# Side-chain substitutions in a minibinder against a beta-lactamase superfamily protein

The starting design is a 63-residue minibinder that lays two helices across a largely hydrophobic set of strands on its target, a beta-lactamase superfamily domain-containing protein from Actinomycetes. All structures and binding effects here are computed, not measured, and may be mistaken.

Target: MPSDPQDSSVTRVLAGPGFTVSAVAVPHGMMPAVAYRIEAADRAVVVGGDVQSHHPPLAGLARGADLLVHDMALPERDVPHGDLHATPSEVGRTAAAAGARALLLTHVMPELEDEQAAAERLIRSEYDGPVYWAGDLMTVRC

Starting binder: MSFSLGILPDGSLDIDEVAENIKEVLDFYLEAEAKGKDPKKVEKHKKAAEAFFSPFAEYLKNN

Co-folded model of the target and the binder:
Amino acid sequence: MPSDPQDSSVTRVLAGPGFTVSAVAVPHGMMPAVAYRIEAADRAVVVGGDVQSHHPPLAGLARGADLLVHDMALPERDVPHGDLHATPSEVGRTAAAAGARALLLTHVMPELEDEQAAAERLIRSEYDGPVYWAGDLMTVRC
Amino acid sequence: MSFSLGILPDGSLDIDEVAENIKEVLDFYLEAEAKGKDPKKVEKHKKAAEAFFSPFAEYLKNN
Repeated sequence: MPSDPQDSSVTRVLAGPGFTVSAVAVPHGMMPAVAYRIEAADRAVVVGGDVQSHHPPLAGLARGADLLVHDMALPERDVPHGDLHATPSEVGRTAAAAGARALLLTHVMPELEDEQAAAERLIRSEYDGPVYWAGDLMTVRC
Repeated sequence: MSFSLGILPDGSLDIDEVAENIKEVLDFYLEAEAKGKDPKKVEKHKKAAEAFFSPFAEYLKNN
């Protein structure tokens, strides 16, 4: 189990017919946290976990992913517990370093609810791919 | 214990829900593997994760 964020090793943790799952540990205070890359049908989806910063092994895991799912919890200013969550600039930097084809932002905390436009501008200062917020992705066409 | 794929009525994925389920099913499996002294329990959790990812892989193949 990847649990040491200073260990940059990518581990194949599960494989089956038509899919593989790889993982890397990510920093999140004193808590173990893991990011995952799922490959199937020549596509890759990466779920970044609760990473607290720009973490180069996560960008490596997410290299060329069709979708990077990343927590976007707090604004880019001094807030309580800000050191446990990546800033908007760091999220953008990770997505850009990975070359992710699209970015989905999740787990918005109350401190960010009125500042999403500012966070998105900071993300887009680093990353020029499509950016989606959780809850915004689906247009029902029935 | 099971994890379902969040397919909407139009056949698309609820990608927010799928991403959360991906993390939960894999965290649960890896935690069981790290803590498990019983290979049968670990295999049960592994099978549950595989049961989630087979339909996910099929969805990606067709969409």

Helix 1 runs from the target's Leu67 and Leu104 past Ile38 to Tyr36, while helix 2 covers target Leu14, Phe19 and Arg43. Each mutant is built on the incumbent, the best design so far, and compared with it. Substituted residues always belong to the binder.

## Leu8 to Tyr, Phe53 to Leu

Leu8 is in a loop with no steady target contact, while Phe53 in helix 2 rests on target Leu14, Phe19, Val21 and Ile38. Scoring the pair suggests better binding, and it becomes the incumbent. Tyr8 finds no partner, and Leu53 keeps only Phe19 and Ile38. Binder Ala57, Leu60 and Lys61 gain contacts, so the smaller side chain may let helix 2 settle closer, though neither substitution is isolated.

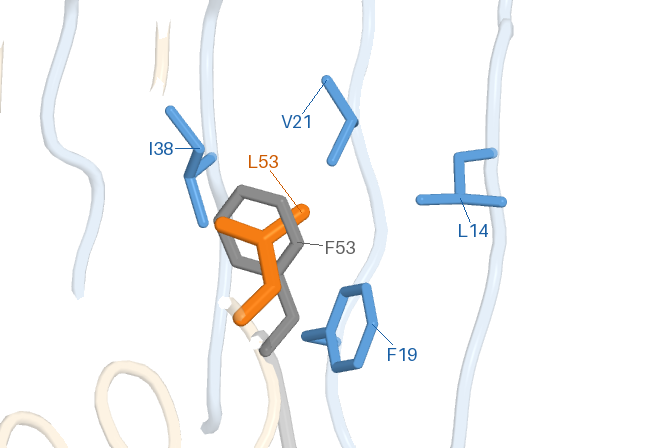
Phe53 to Leu beside target Leu14, Phe19, Val21 and Ile38, with the old side chain gray, the new one orange and target residues blue. Only one of the repeated predictions is pictured each time, with dashes for its possible hydrogen bonds; some don't hold up in repeat predictions, and the text doesn't count them.

## Gly11 to Gln, Leu30 to Asp

Loop residue Gly11 has no regular partner; Leu30 in helix 1 nestles against target Met1, Pro2, Val13 and Tyr36. Predicted engagement of the target wanes sharply. Gln11 makes no steady contact, and Asp30 only grazes target Val34 and Tyr36. A short carboxylate on a greasy patch is the likely problem, although losing glycine could also strain the loop.

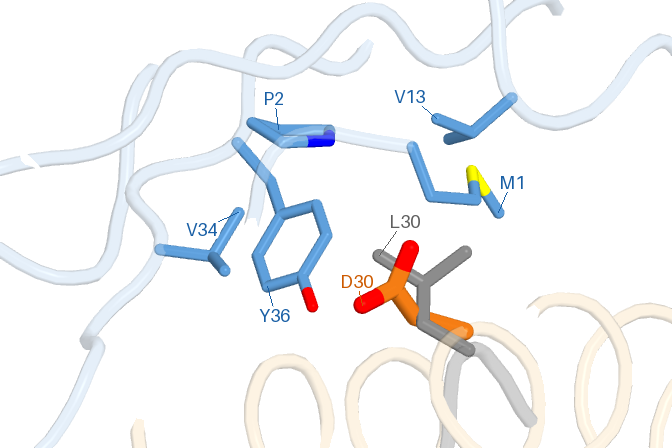
Leu30 to Asp, with target Met1, Pro2, Val13, Val34 and Tyr36.

## Pro55 to Asp

Pro55 sits in helix 2, off the interface. As a variant of the incumbent, this is a stronger predicted binder and takes its place. Asp55 is also off the interface, and some contacts elsewhere disappear, so contacts don't explain the gain. Restoring the backbone NH that proline lacks may steady the helix.

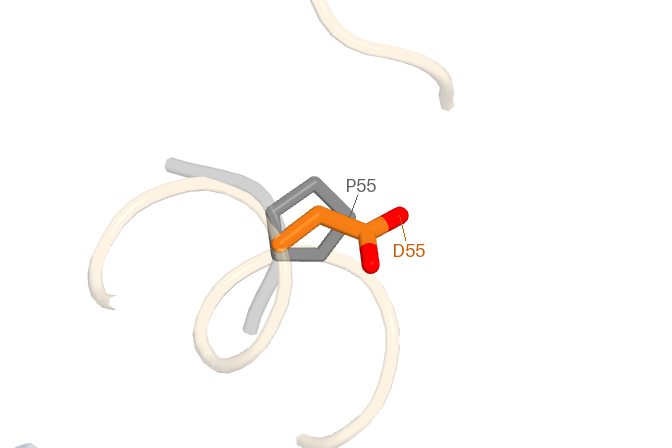
Pro55 to Asp, with no target residue close enough to draw.

## Ser54 to Ala

Ser54 in helix 2 brushes target Pro17 and Phe19. Scoring suggests essentially unchanged binding, so serine stays. Alanine makes the same glancing contacts, implying that the hydroxyl contributes little.

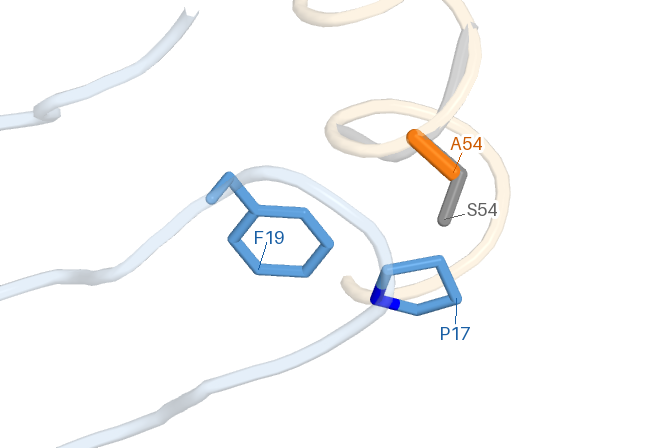
Ser54 to Ala near target Pro17 and Phe19.

## Ala19 to Gly, Ala34 to Thr

These helix 1 alanines touch target Val69 and Met1, respectively. Engagement is predicted to weaken. Gly19 merely skims target Val47, and Thr34 has no steady contact. Both small hydrophobic contacts are gone, and both replacements favor helices less than alanine, so either could be responsible.

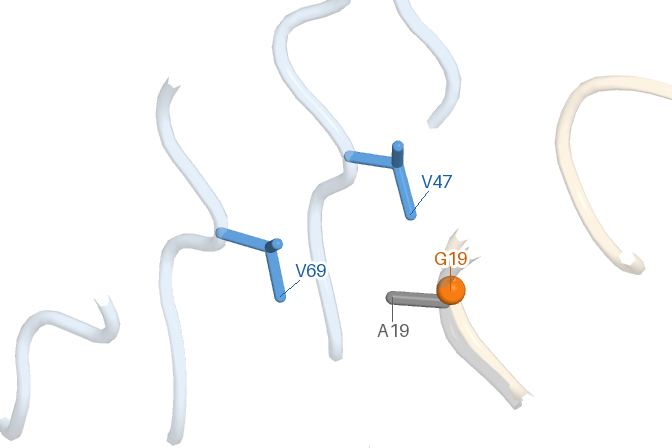
Ala19 to Gly, with target Val47 and Val69.

## Asp16 to Arg, Glu50 to Asp, Leu60 to Phe

Asp16 in helix 1 lies against target Ala134. In helix 2, Glu50 meets target Leu14, and Leu60 leans on target Arg43 and hydrogen-bonds to it through the backbone. This mutant is a weaker predicted binder than the incumbent.

Arg16 retains Ala134, but Asp50 almost loses Leu14. Phe60 keeps Arg43 and reaches target Val45 and Cys142, without the backbone bond. Binder Glu20 also loses its hydrogen bond to target His107. The lost bonds may outweigh the added packing.

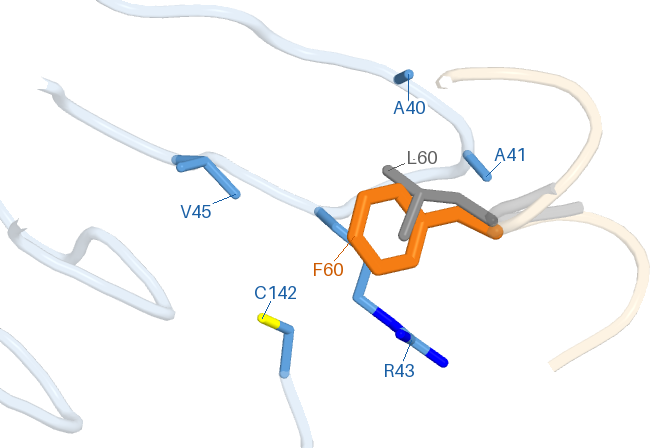
Leu60 to Phe among target Ala40, Ala41, Arg43, Val45 and Cys142.

## Glu50 to Asp, Ala57 to Leu

Glu50 contacts target Leu14, and Ala57, further along helix 2, lightly touches target Pro17, Gly18, Phe19 and Ala40. Scoring suggests much poorer binding. Asp50 moves to Pro17, while Leu57 presses against target Phe19, Ile38 and Ala40. The pose shifts, and helix 1 loses target Leu67 and Val69. Leucine may be wedging the binder out of place, but Asp50 appears in both this mutant and the previous one and may share the blame.

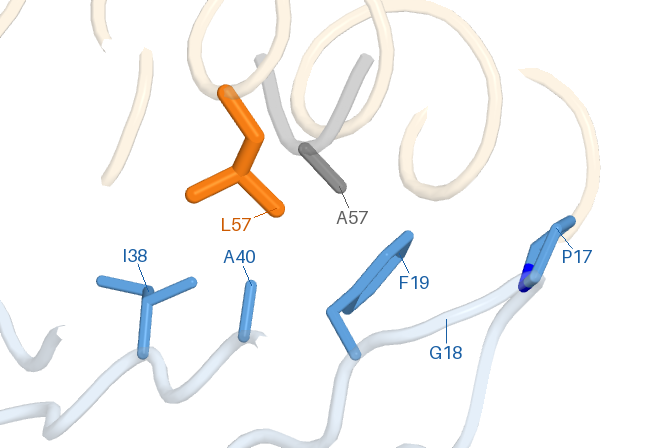
Ala57 to Leu, with target Pro17, Gly18, Phe19, Ile38 and Ala40.

## Glu20 to Leu, Ile22 to Phe

In helix 1, Glu20 hydrogen-bonds to target His107, and Ile22 sits on target Ile38 and Val47. Modelled engagement declines. Phe22 has the same partners as isoleucine, whereas Leu20 cannot hydrogen-bond through its side chain and hardly reaches His107. That loss is a plausible cause, despite extra contacts along helix 2.

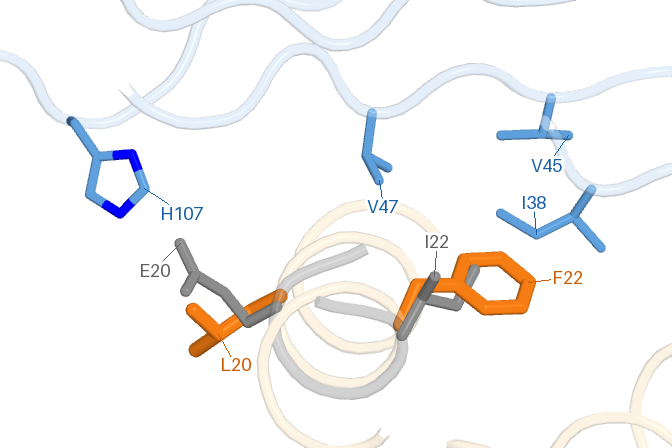
Ile22 to Phe and Glu20 to Leu, with target Ile38, Val45, Val47 and His107.

## Met1 to Gln, Ile15 to Met, Glu50 to Gln

Binder Met1 has no lasting contact, Ile15 in helix 1 touches target Leu67 and Leu104, and Glu50 touches target Leu14. The mutant is computed to bind more strongly and becomes the incumbent.

Gln1 stays free. Met15 keeps Leu67 and trades Leu104 for target Met138 and Val140, while binder Tyr8 reaches target Leu137 and binder Leu13 forms a backbone-to-backbone hydrogen bond with Met138. Gln50 keeps Leu14, adds target Phe19 and hydrogen-bonds to the backbone of target Ala15. Methionine's flexible reach and glutamine's amide, which can donate a hydrogen bond where glutamate cannot, may both help.

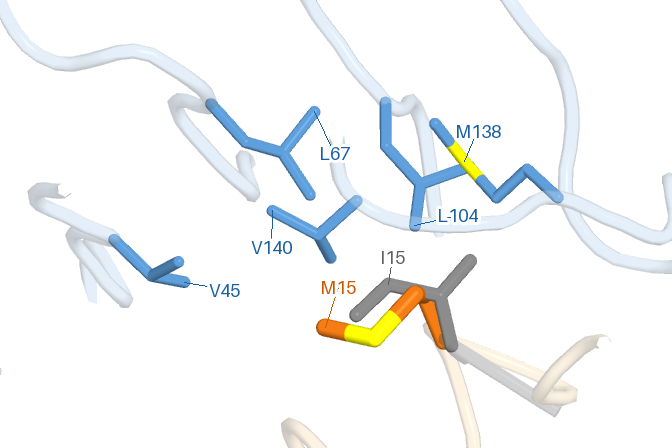
Ile15 to Met, with target Val45, Leu67, Leu104, Met138 and Val140.

## Gly6 to Pro, Asp16 to Ala, Asp38 to Ser

Gly6 and Asp38 are loop residues without steady partners; Asp16 now touches target Thr106 and Ala134. Scoring suggests about the same binding, and the incumbent stands. Pro6 and Ser38 remain off the interface, and Ala16 keeps Ala134. Contacts with target Leu137 and Met138 drop out, so neither they nor the charge at position 16 look essential.

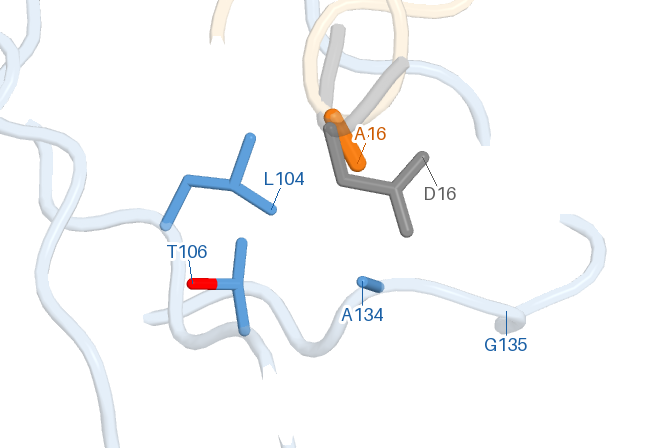
Asp16 to Ala near target Leu104, Thr106, Ala134 and Gly135.

## Leu13 to Phe, Glu20 to Phe, Lys61 to Asn

Loop residue Leu13 bonds to the backbone of target Met138, Glu20 bonds to target His107, and Lys61 in helix 2 grazes target Ala41 and Arg43. Predicted engagement falls. Phe13 loses its bond, Phe20 only brushes His107, and Asn61 just reaches Ala41. Binder Leu60 also loses packing. As with Leu20, a hydrophobic residue fails to replace the histidine bond, which may account for part of the drop.

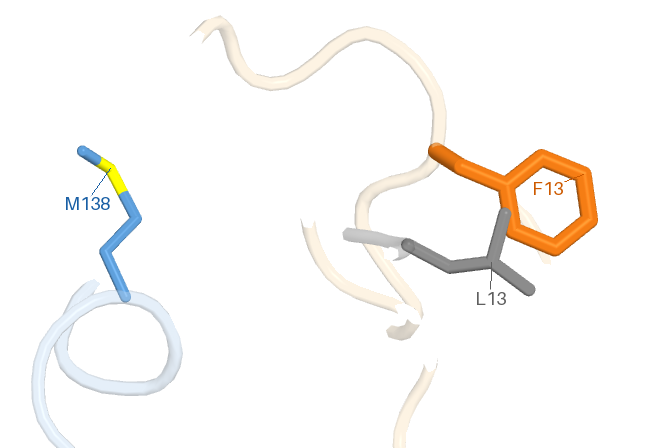
Leu13 to Phe beside target Met138.

## Ala49 to Met, Lys61 to Asn, Asn63 to Glu

All three make only slight contact: Ala49 in helix 2 with target Leu14, Lys61 with target Ala41 and Arg43, and terminal Asn63 with target Arg43, Thr139 and Val140. The mutant is a far weaker predicted binder. Met49 sits more fully on Leu14, but Asn61 and Glu63 retain only faint contact with Ala41 and Arg43, respectively. The Leu13 backbone bond and Leu60's contact with target Val140 vanish. These modest changes don't explain so large a drop.

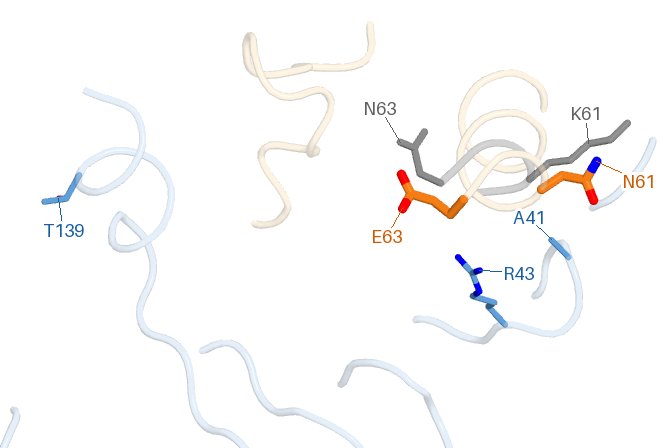
Asn63 to Glu and Lys61 to Asn, with target Ala41, Arg43 and Thr139.

## Lys23 to Thr, Asn63 to Tyr

Lys23 in helix 1 lies over target Gly49 and forms a salt bridge with target Asp50; Asn63 skims target Arg43, Thr139 and Val140. Scoring suggests poorer binding. Thr23, short and uncharged, only grazes target Tyr36 and Val47, and Tyr63 scarcely meets Arg43. The missing salt bridge is the likeliest cause, though the tyrosine may contribute.

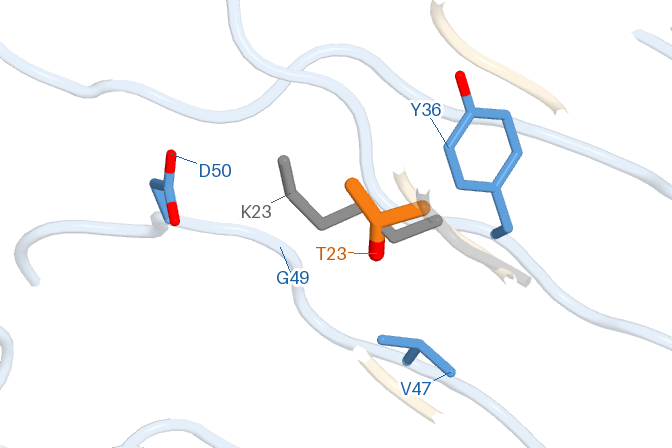
Lys23 to Thr, with target Tyr36, Val47, Gly49 and Asp50.

## Tyr8 to Asp, Glu20 to Asp, Glu31 to Asp

Tyr8 rests on target Leu137, Glu20 bonds to target His107, and Glu31 in helix 1 brushes target Met1. Modelled engagement persists about unchanged, and the mutant is not carried forward. Asp8 lets go of Leu137, Asp31 still brushes Met1, and Asp20 keeps the histidine bond. A shorter carboxylate apparently suffices at position 20.

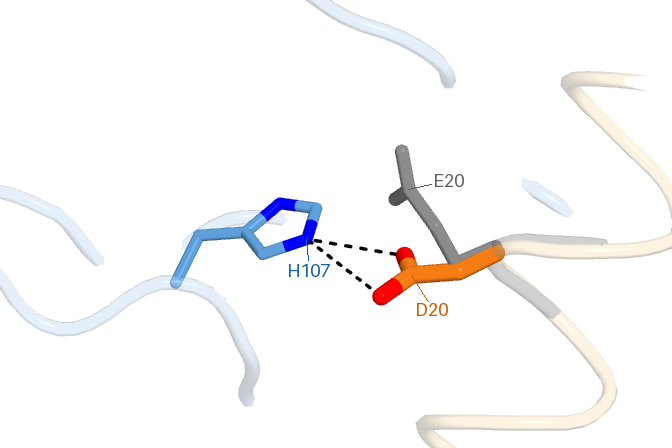
Glu20 to Asp beside target His107.

## Val18 to Thr

Val18 in helix 1 makes no steady target contact. The mutant is predicted to bind about as well as the incumbent, which stays. The similarly shaped threonine makes no contact either. Contacts with target Met138 and Val140 lapse, again suggesting that this edge has some slack.

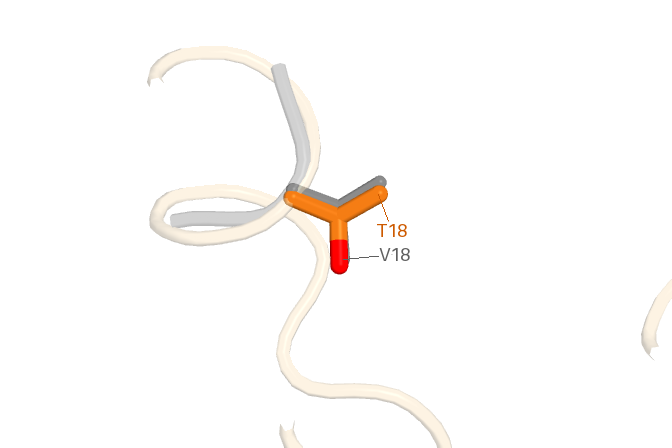
Val18 to Thr, with no target residue near enough to show.

## Ser4 to Thr, Asp16 to Ala, Glu20 to Asp

Loop residue Ser4 is off the interface, Asp16 touches target Thr106 and Ala134, and Glu20 bonds to target His107. Scoring suggests better binding, making this the incumbent. Thr4 stays free, Ala16 keeps Ala134, and Asp20 keeps His107. No new contact explains the gain. Ala16 and Asp20 each appeared in a roughly neutral mutant, so the benefit may depend on the combination.

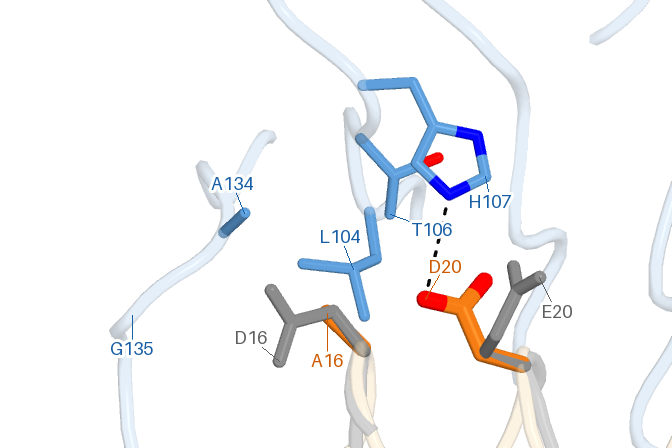
Asp16 to Ala and Glu20 to Asp, with target Leu104, Thr106, His107, Ala134 and Gly135.

## The resulting design

That last mutant is the best overall, predicted to bind far better than the starting design and with a confidently modelled interface. It carries Gln1, Thr4, Tyr8, Met15, Ala16, Asp20, Gln50, Leu53 and Asp55.

Final binder: QSFTLGIYPDGSLDMAEVADNIKEVLDFYLEAEAKGKDPKKVEKHKKAAQAFLSDFAEYLKNN

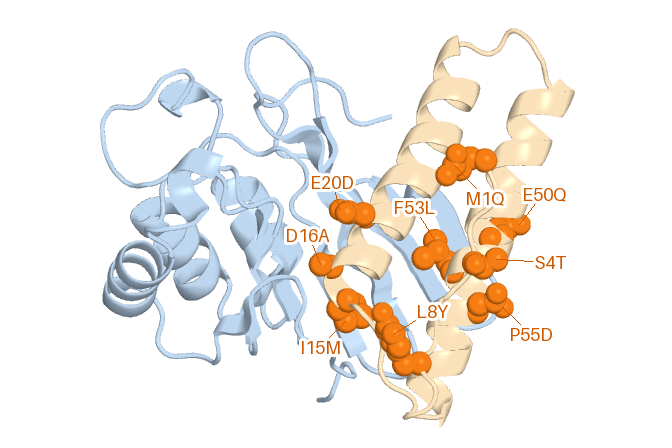
The final complex, with the target pale blue, the binder pale orange and side chains that differ from the start as orange spheres.

## What this target wants

Most substitutions came in groups, so individual preferences are inferences. The predictions favor a hydrophobic face of moderate side chains: binder Met15 by target Leu67, Met138 and Val140, Ile22 and Leu53 on target Ile38, Leu30 on target Val13 and Tyr36, and Leu60 by target Arg43. Binder Leu26 and Phe56 also contribute packing but were never varied. Alanine suits the close approaches at 19, 34 and 57.

Around that face, they favor a carboxylate at binder position 20 for target His107, lysine at 23 for target Asp50, and glutamine at 50 for the backbone of target Ala15.

They argue against charge at binder position 30, glycine at 19, bulk at 57, hydrophobic residues at 20, aspartate at 50 and proline at 55 within helix 2.